The target is a YozE SAM-like domain-containing protein from Burkholderiaceae, possibly a single domain of it. Its binding site is largely helical and rich in acidic side chains.

Target sequence: MKILLDLGDLDTIADDDEVLSIIRNVVSNSHELESGELLYIASVTAEVVESTSSTKPARSFLTWIKQQAKRDDPVGDLARDVRRDGNAPSGRVSKTGWLGYLRASNASSGAVAAFREAWDEFAAQLE

Starting nanobody sequence: QVQLVESGGGLVQAGGSLRLSCAASGRISSSDIMGWYRQAPGKQRELVAAITGKGYADYGDFVKGRFTISRGNAKNTVYLQMNSLSVEDTAVYYCAAETRFGRGGGFSGGDYFDYWGQGTQVTVSS

A model of the two together, with the target as the first chain:
């Protein structure tokens, strides 16, 4: 059985990744049926179909860097790596927090150099 | 095609300084990463430093602030300023460039560099 859920247009200041994380968390809870059996949802996929936040500046580095995946430069390479990383920090994580994560993940010096460049662009677009 | 030519190596006493230069020919753009690697006899090649076309850099742990990578005005030249040298810095130093960024360099492993120079010997005497 596959279920499609349409939540309509959300009026929120949260970025897409925060909203998706909340939705996945709510759906992934196990539930007890009237029979006493547990409903276990083994997998959840969620995506934004049409984002109204396309005109808003990204407030988190995670959201911003994922938008850079089409670039033909080191920032684009980092973006593609981050999109594939299920453990990337979510929410408004500091530059130091991101650096700590990259170091703990054994990111190459090329990736860290690309991160420093990406962070300056992210910070600039907030201003 | 890109060709890389290193210069500036040589013999120096411990505590001394050297500046390595690498000139790239061919198509190098601001989207390319350049870097320095070194290999001592009997050891694996190790990253010394990497730099983006816009001048953002990172260093291997052993550098500990002693070396500085930089890029020249035309972005086709990269430098390595090496200070406070010790005998353990004796190695062949290689310039490298990646003209296809990010393949193998991110969270999944080491850097991928398309082009390598022939290397320049740095020898530090005690």
């Amino acid at each position: 059985m596959k279920i499609l859920l349409d939540l309509g247009d959300l009026d929120t200041i949260a970025d897409d990744d925060e909203v998706l994380s909340i939705i996945r968390n709510v759906v992934s809870n196990s539930h007890e049926l009237e029979s006493g059996e547990l409903l276990y949802i083994a997998s959840v996929t969620a995506e934004v179909v049409e984002s109204t936040s396309s005109t808003k500046p990204a407030r988190s580095f995670l959201t911003w860097i994922k938008q850079q995946a089409k670039r033909d430069d080191p920032v684009g390479d980092l973006a593609r790596d981050v999109r594939r990383d299920g453990n990337a920090p979510s929410g408004r994580v500091s530059k130091t927090g991101w650096l700590g994560y990259l170091r703990a993940s054994n990111a190459s010096s090329g990736a860290v150099a690309a991160f420093r460049e990406a962070w300056d662009e992210f910070a600039a677009q907030l201003e | 095609q890109v060709q890389l030519v290193e210069s500036g190596g040589g013999l120096v006493q411990a505590g001394g300084s050297l500046r390595l230069s690498c000139a790239a020919s061919g198509r190098i753009s601001s989207s390319d990463i350049m870097g320095w690697y070194r290999q001592a006899p009997g050891k694996q090649r190790e990253l010394v430093a990497a730099i983006t076309g816009k001048g953002y850099a990172d260093y291997g742990d052993f550098v500990k602030g002693r070396f500085t990578i930089s890029r020249g005005n035309a972005k086709n030249t990269v430098y390595l300023q090496m200070n406070s040298l010790s005998v353990e810095d004796t190695a062949v130093y290689y310039c490298a460039a990646e003209t296809r960024f990010g393949r193998g360099g991110g969270f999944s492993g080491g850097d991928y560099f398309d082009y390598w120079g022939q290397g320049t010997q740095v020898t530090v005497s005690s």

All structures and outcomes here are computed predictions, and none comes from an assay. Numbering runs sequentially along each chain, not by an antibody scheme. Residues belong to the nanobody unless called the target's. Each mutant is made from, and compared with, the best design so far, called the incumbent.

Does Y56K+A57D+G102A improve binding? In CDR2, Y56 lies against target R116, E117 and D120, hydrogen-bonding to the last, and the A57 backbone bonds to target R116. In CDR3, G102 grazes target D77 and D81. The prediction is a large regression, with no reliable pose. Losing tyrosine's ring and hydroxyl may contribute.

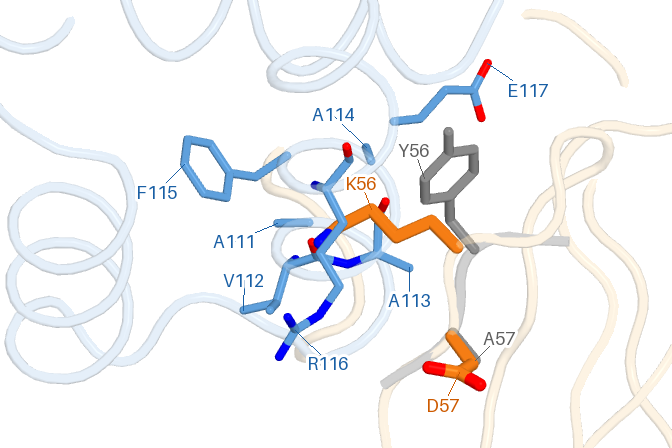
Y56K+A57D is laid onto the earlier pose near target R116 and E117, with old side chains gray, new ones orange and target residues blue. In every panel, a dashed line is a polar contact in that particular model; the text goes by what most predictions agree on, which may be fewer bonds.

Is the nanobody improved by I33A+D111S+F113Y? I33 in CDR1 rests on target P74 and G110. In CDR3, D111 hydrogen-bonds to target S108 and the target G110 backbone, while F113 has no lasting contact. Modelled binding worsens greatly, and no clear pose emerges. The shorter side chains plausibly give up packing and hydrogen bonds.

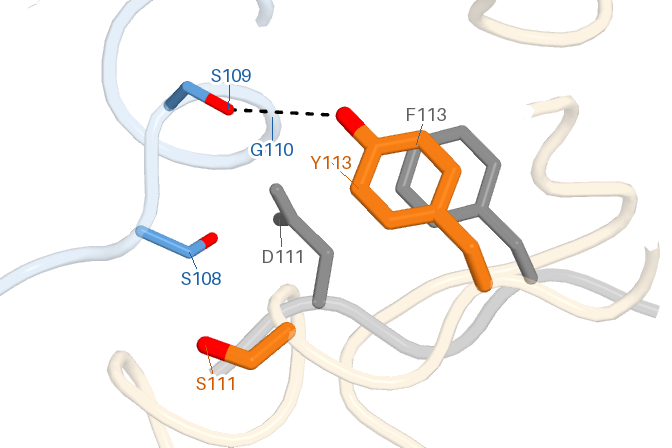
D111S+F113Y is shown with target S108, S109 and G110.

Is D58L+G106R+F107H likely to strengthen binding? D58 in CDR2 forms salt bridges with target R103 and R116. In CDR3, the G106 backbone bonds to target D81, and F107 nestles among target residues including L78, V82 and L102. Binding is predicted to be far weaker, and the pose is uncertain. Leucine cannot form salt bridges, and histidine probably suits that greasy patch less well.

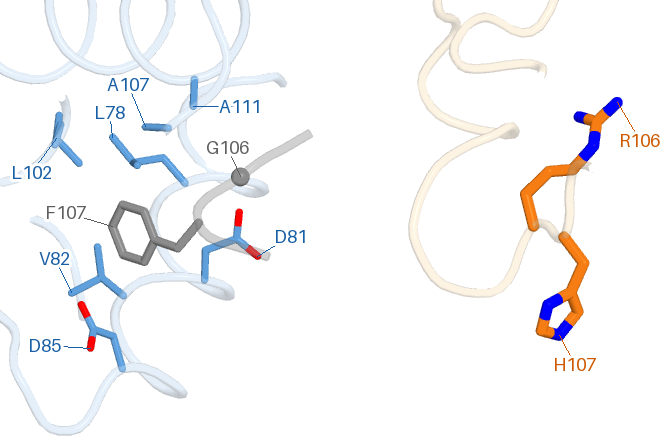
F107H+G106R is laid onto the earlier pose near target L78, D81 and V82.

What is the impact of Y56D+F101W+G106T? Y56 and the G106 backbone hydrogen-bond to target D120 and D81 respectively, while F101 in CDR3 brushes target D72, D77 and R80. Computed binding strength falls sharply, without a dependable pose. Aspartate at 56 could be repelled by target E117 and D120.

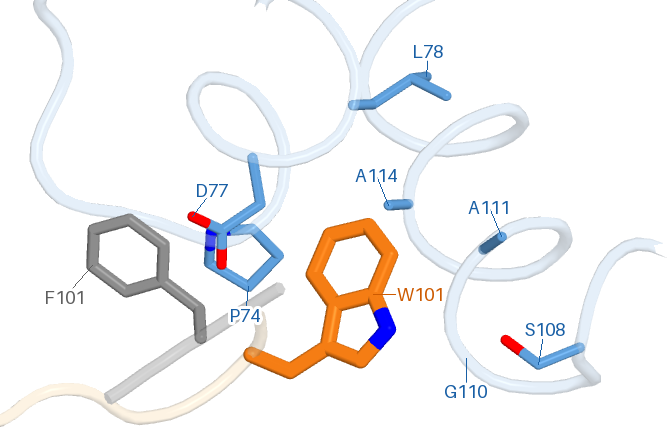
F101W is shown with target P74, D77 and L78.

Would I33P+Y56H+Y59D give the target a stronger partner? I33 contacts target P74 and G110, Y56 bonds to target D120, and Y59 in CDR2 skims target S109. The prediction is a far weaker partner that cannot be placed confidently. Proline may distort CDR1, and histidine may not match tyrosine's reach.

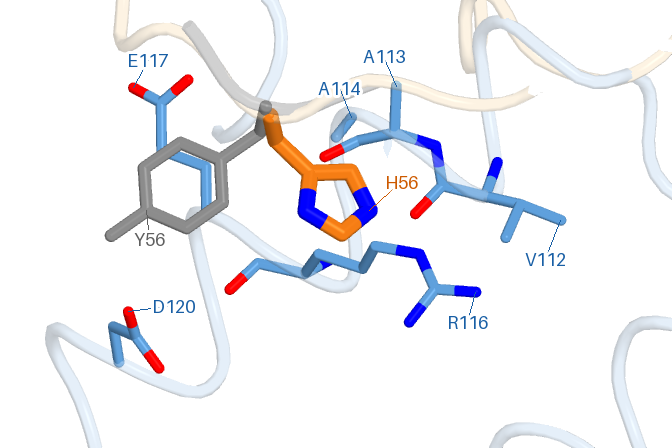
Y56H is laid onto the earlier pose near target R116, E117 and D120.

Does S31R+A50R+F101I make a weaker binder or a stronger one? S31 in CDR1 sits against target D73, A50 in CDR2 meets target S109, and F101 makes only glancing contact. A much weaker one is predicted, with no settled pose. Arginine may be too bulky for the space alanine fills.

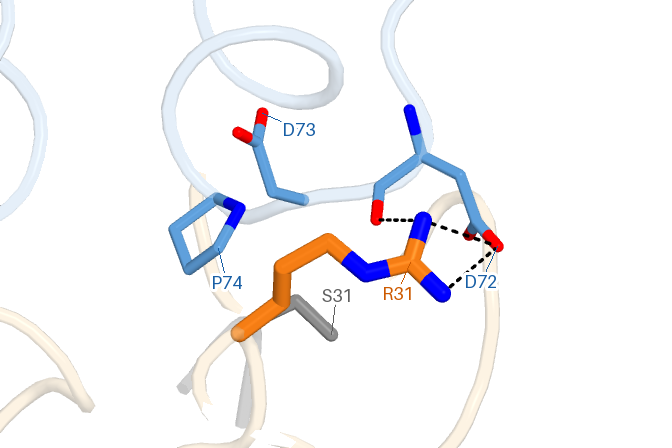
S31R is shown with target D72, D73 and P74.

Does D58M+Y59G+F101N represent an improvement? D58 pairs with target R103 and R116, whereas Y59 and F101 touch the target lightly. The computed result is a severe regression, lacking a credible pose. Methionine, like leucine earlier, removes a charge that probably helps anchor CDR2.

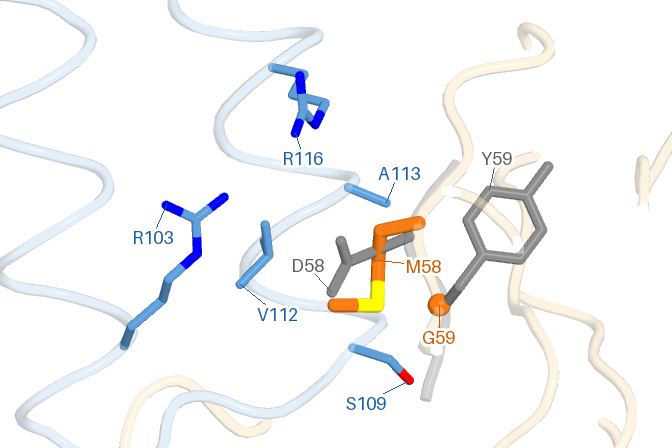
D58M+Y59G is shown with target R103, S109 and R116.

Is the binder improved by E98W+G109I? Both positions are in CDR3, where E98 sits near the like-charged target D77 and G109 has no stable contact. Predicted binding improves, and this mutant becomes the incumbent. W98 only grazes target D77, but I109 lies against target D77, L78, G110 and A111, and its backbone bonds to target S108. F107 gains backbone hydrogen bonds to target D81 and S108. Less repulsion, added nonpolar packing or both could explain the gain.

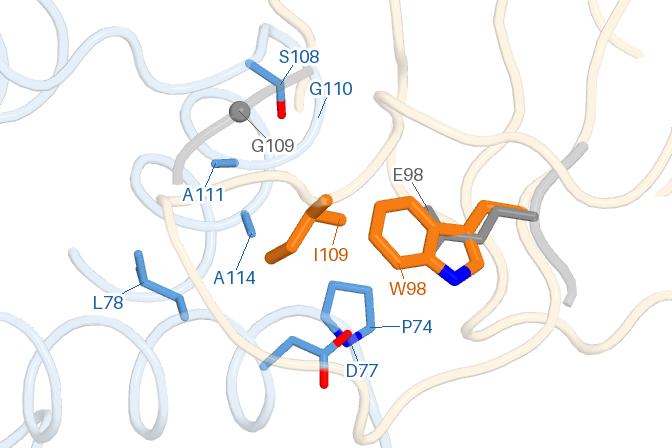
G109I+E98W is shown near target D77, L78 and A111, with the old binder laid onto the new pose.

Is S31M+A50N+G102Q likely to tighten binding? S31 now skims target D72 to P74, A50 meets target S109, and the G102 backbone bonds to target D77. Modelled binding is far weaker, with no trustworthy pose. All three side chains grow, so crowding is a possible cause.

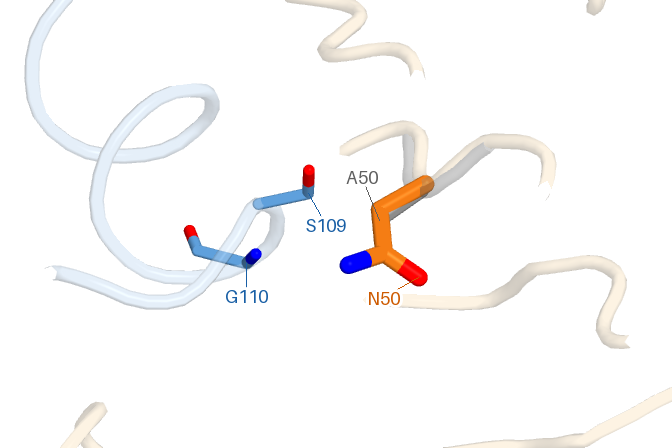
A50N is laid onto the earlier pose near target S109 and G110.

How does K54H+F107N+S108T affect binding strength? K54 in CDR2 forms a salt bridge with target E121, F107 covers the patch around target L78, and the binder's neighbouring S108 brushes target D81. Predicted strength drops steeply, and the pose is unresolved. Losing a charge pair and an aromatic anchor together is probably costly.

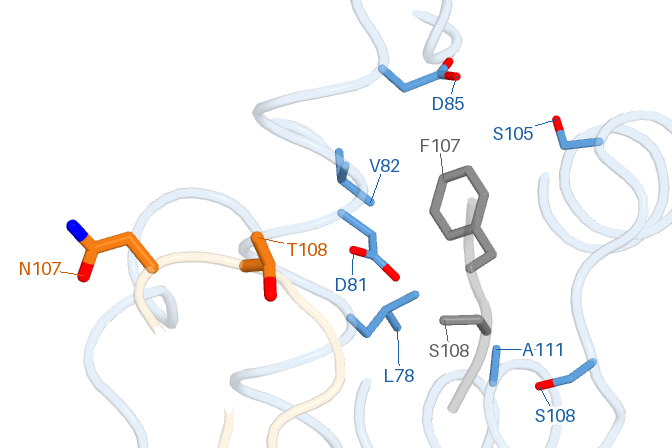
F107N+S108T is laid onto the earlier pose near target L78, D81 and V82.

Could D58M+F101K+F107E give the target a stronger partner? D58 pairs with target R103 and R116, F101 now rests on target D73, P74 and D77, and F107 holds its patch. The computed partner is much weaker, with no convincing pose. Besides the missing salt bridges, glutamate at 107 may be repelled by target D81 and D85.

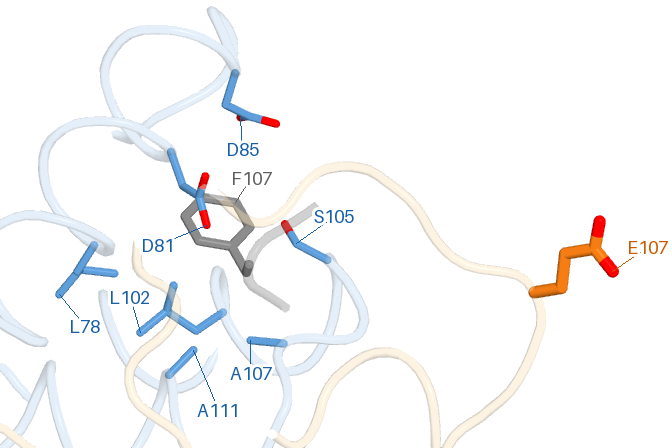
F107E is laid onto the earlier pose near target L78, D81 and D85.

Does F101V+F107N weaken binding or strengthen it? The first ring sits by target P74, the second by target V82 and L102. Binding is predicted to be weaker. The pose shifts, and V101 contacts target P74, D77, G110 and A111, but N107 finds no steady partner and I109 leaves target D77 and L78. New salt bridges, from K54 to target E117 and binder R103 to target D81, apparently do not repay the lost packing.

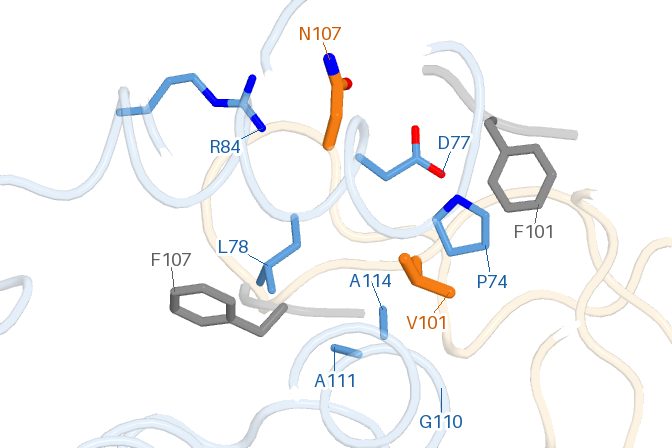
F107N+F101V is shown near target P74, D77 and L78, with the old binder laid onto the new pose.

Does A57I+F101Y+S108L bring an improvement? The A57 backbone bonds to target R116, F101 lies on target D73, P74 and D77, and binder S108 scarcely reaches the target. The prediction is a large regression, with no reliable pose. Extra bulk may interfere, but the contacts do not settle the cause.

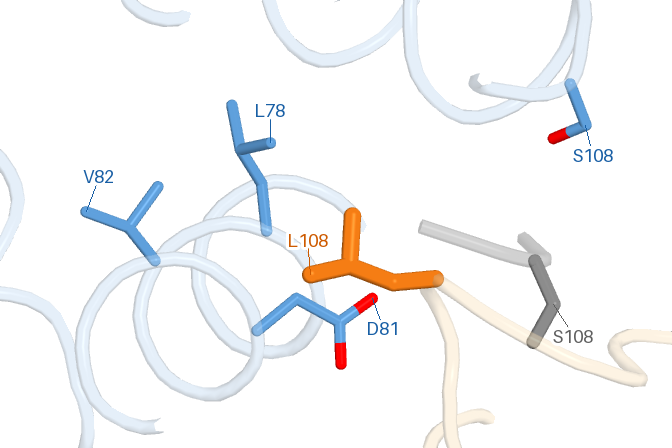
S108L is laid onto the earlier pose near target L78, D81 and V82.

Is the incumbent improved by F107Y+I109G+F113Y? F107 and I109 both lean on target L78 and its neighbours, while F113 makes no lasting contact. Modelled binding worsens. Y107 keeps most of the packing and hydrogen-bonds to target D85, but G109 and Y113 hold nothing steadily. Losing isoleucine's contacts is the likeliest cause, though that substitution is not isolated.

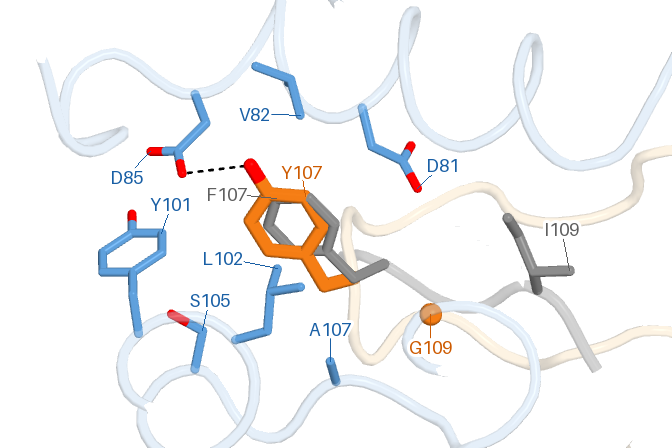
F107Y+I109G is shown with target D81, V82 and D85.

Is D32Y+T99R+F101V likely to strengthen binding? D32 in CDR1 and T99 in CDR3 lack stable contacts, and F101 rests on target D73, P74 and D77. Stronger binding is predicted, and this mutant becomes the incumbent. In a shifted pose, R99 forms a salt bridge with target D72. V101 fits against target L78, G110 and A111, its backbone bonding to target D77. D111 regains its bond to target S108, Y32 stays unengaged, and F107 loses much of its contact. The charge pair and compact valine may work together, since F101V also appeared in a losing mutant.

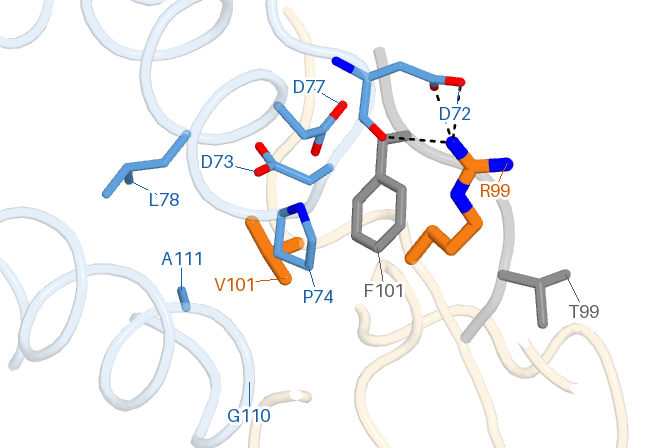
F101V+T99R is shown near target D72, D77 and L78, with the old binder laid onto the new pose.

What does S31Q+A57E+G104D do to binding strength? S31 touches target D73, the A57 backbone bonds to target R116, and G104 in CDR3 has no regular partner. Computed strength decreases greatly. Yet both contacts survive, Q31 adds a bond to the target D72 backbone, and D104 grazes target R84. The contacts do not explain the fall, though adding acids near an acidic surface might.

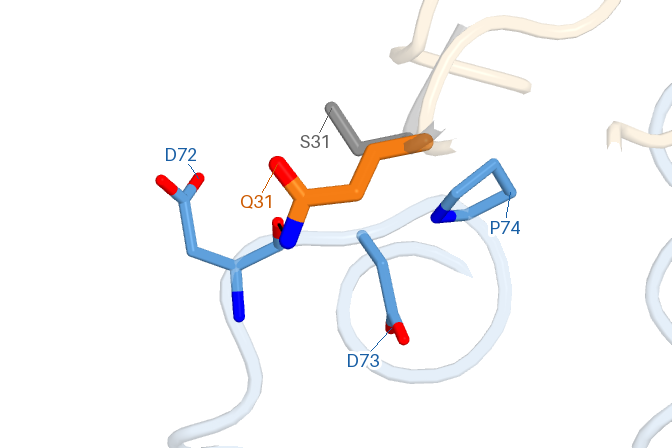
S31Q is shown with target D72, D73 and P74.

Would D58E+G102H+F107R give the target a stronger partner? D58 bridges target R103 and R116, G102 skims target D81, and F107 now only brushes target D81 and D85. A far weaker partner is predicted. E58 keeps both salt bridges and the H102 backbone bonds to target S108, while R107 hardly reaches target N106 and A50 leaves target S109. These modest differences do not account for so large a drop.

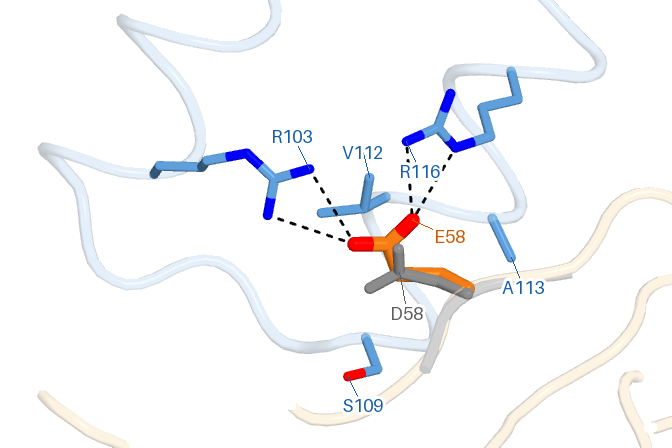
D58E is shown with target R103, S109 and R116.

Which design comes out best overall? It is the one carrying D32Y+E98W+T99R+F101V+G109I, predicted to bind far better than the start, with moderate confidence in its interface.

Final sequence: QVQLVESGGGLVQAGGSLRLSCAASGRISSSYIMGWYRQAPGKQRELVAAITGKGYADYGDFVKGRFTISRGNAKNTVYLQMNSLSVEDTAVYYCAAWRRVGRGGGFSIGDYFDYWGQGTQVTVSS

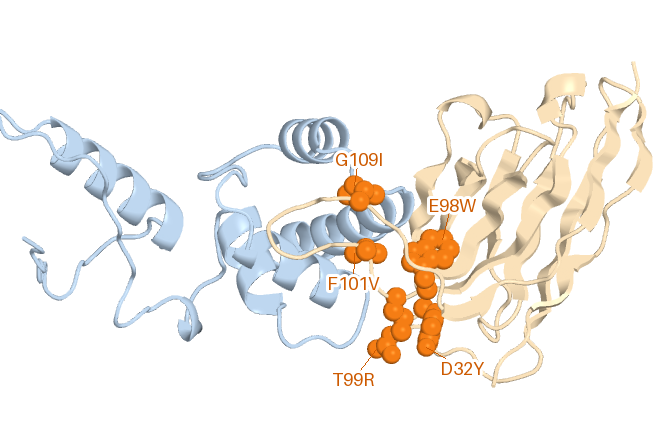
The whole final complex is shown with the target pale blue, the binder pale orange and side chains that differ from the start as orange spheres.

What does this target want from a binder? Substitutions always came in groups, so preferences at single positions are inferences. The predictions favor an intact CDR2: aspartate at 58 for target R103 and R116, tyrosine at 56 for target D120, lysine at 54 for target E121, threonine at 52 for target E117, and a small residue at 50. I33 and framework L47 add nonpolar packing, and D111 supplies a hydrogen bond.

In CDR3, they favor dropping the acid at 98, placing arginine at 99 opposite target D72, and covering target L78, G110 and A111 with a branched nonpolar side chain, as V101 finally does. F107 and I109 appear important in the preceding incumbent, though neither is among the final design's main contacts. The predictions argue against new acids facing this acidic surface, extra bulk at 31, 50, 57 or 102, and trading the ring at 107 for a small polar or charged side chain.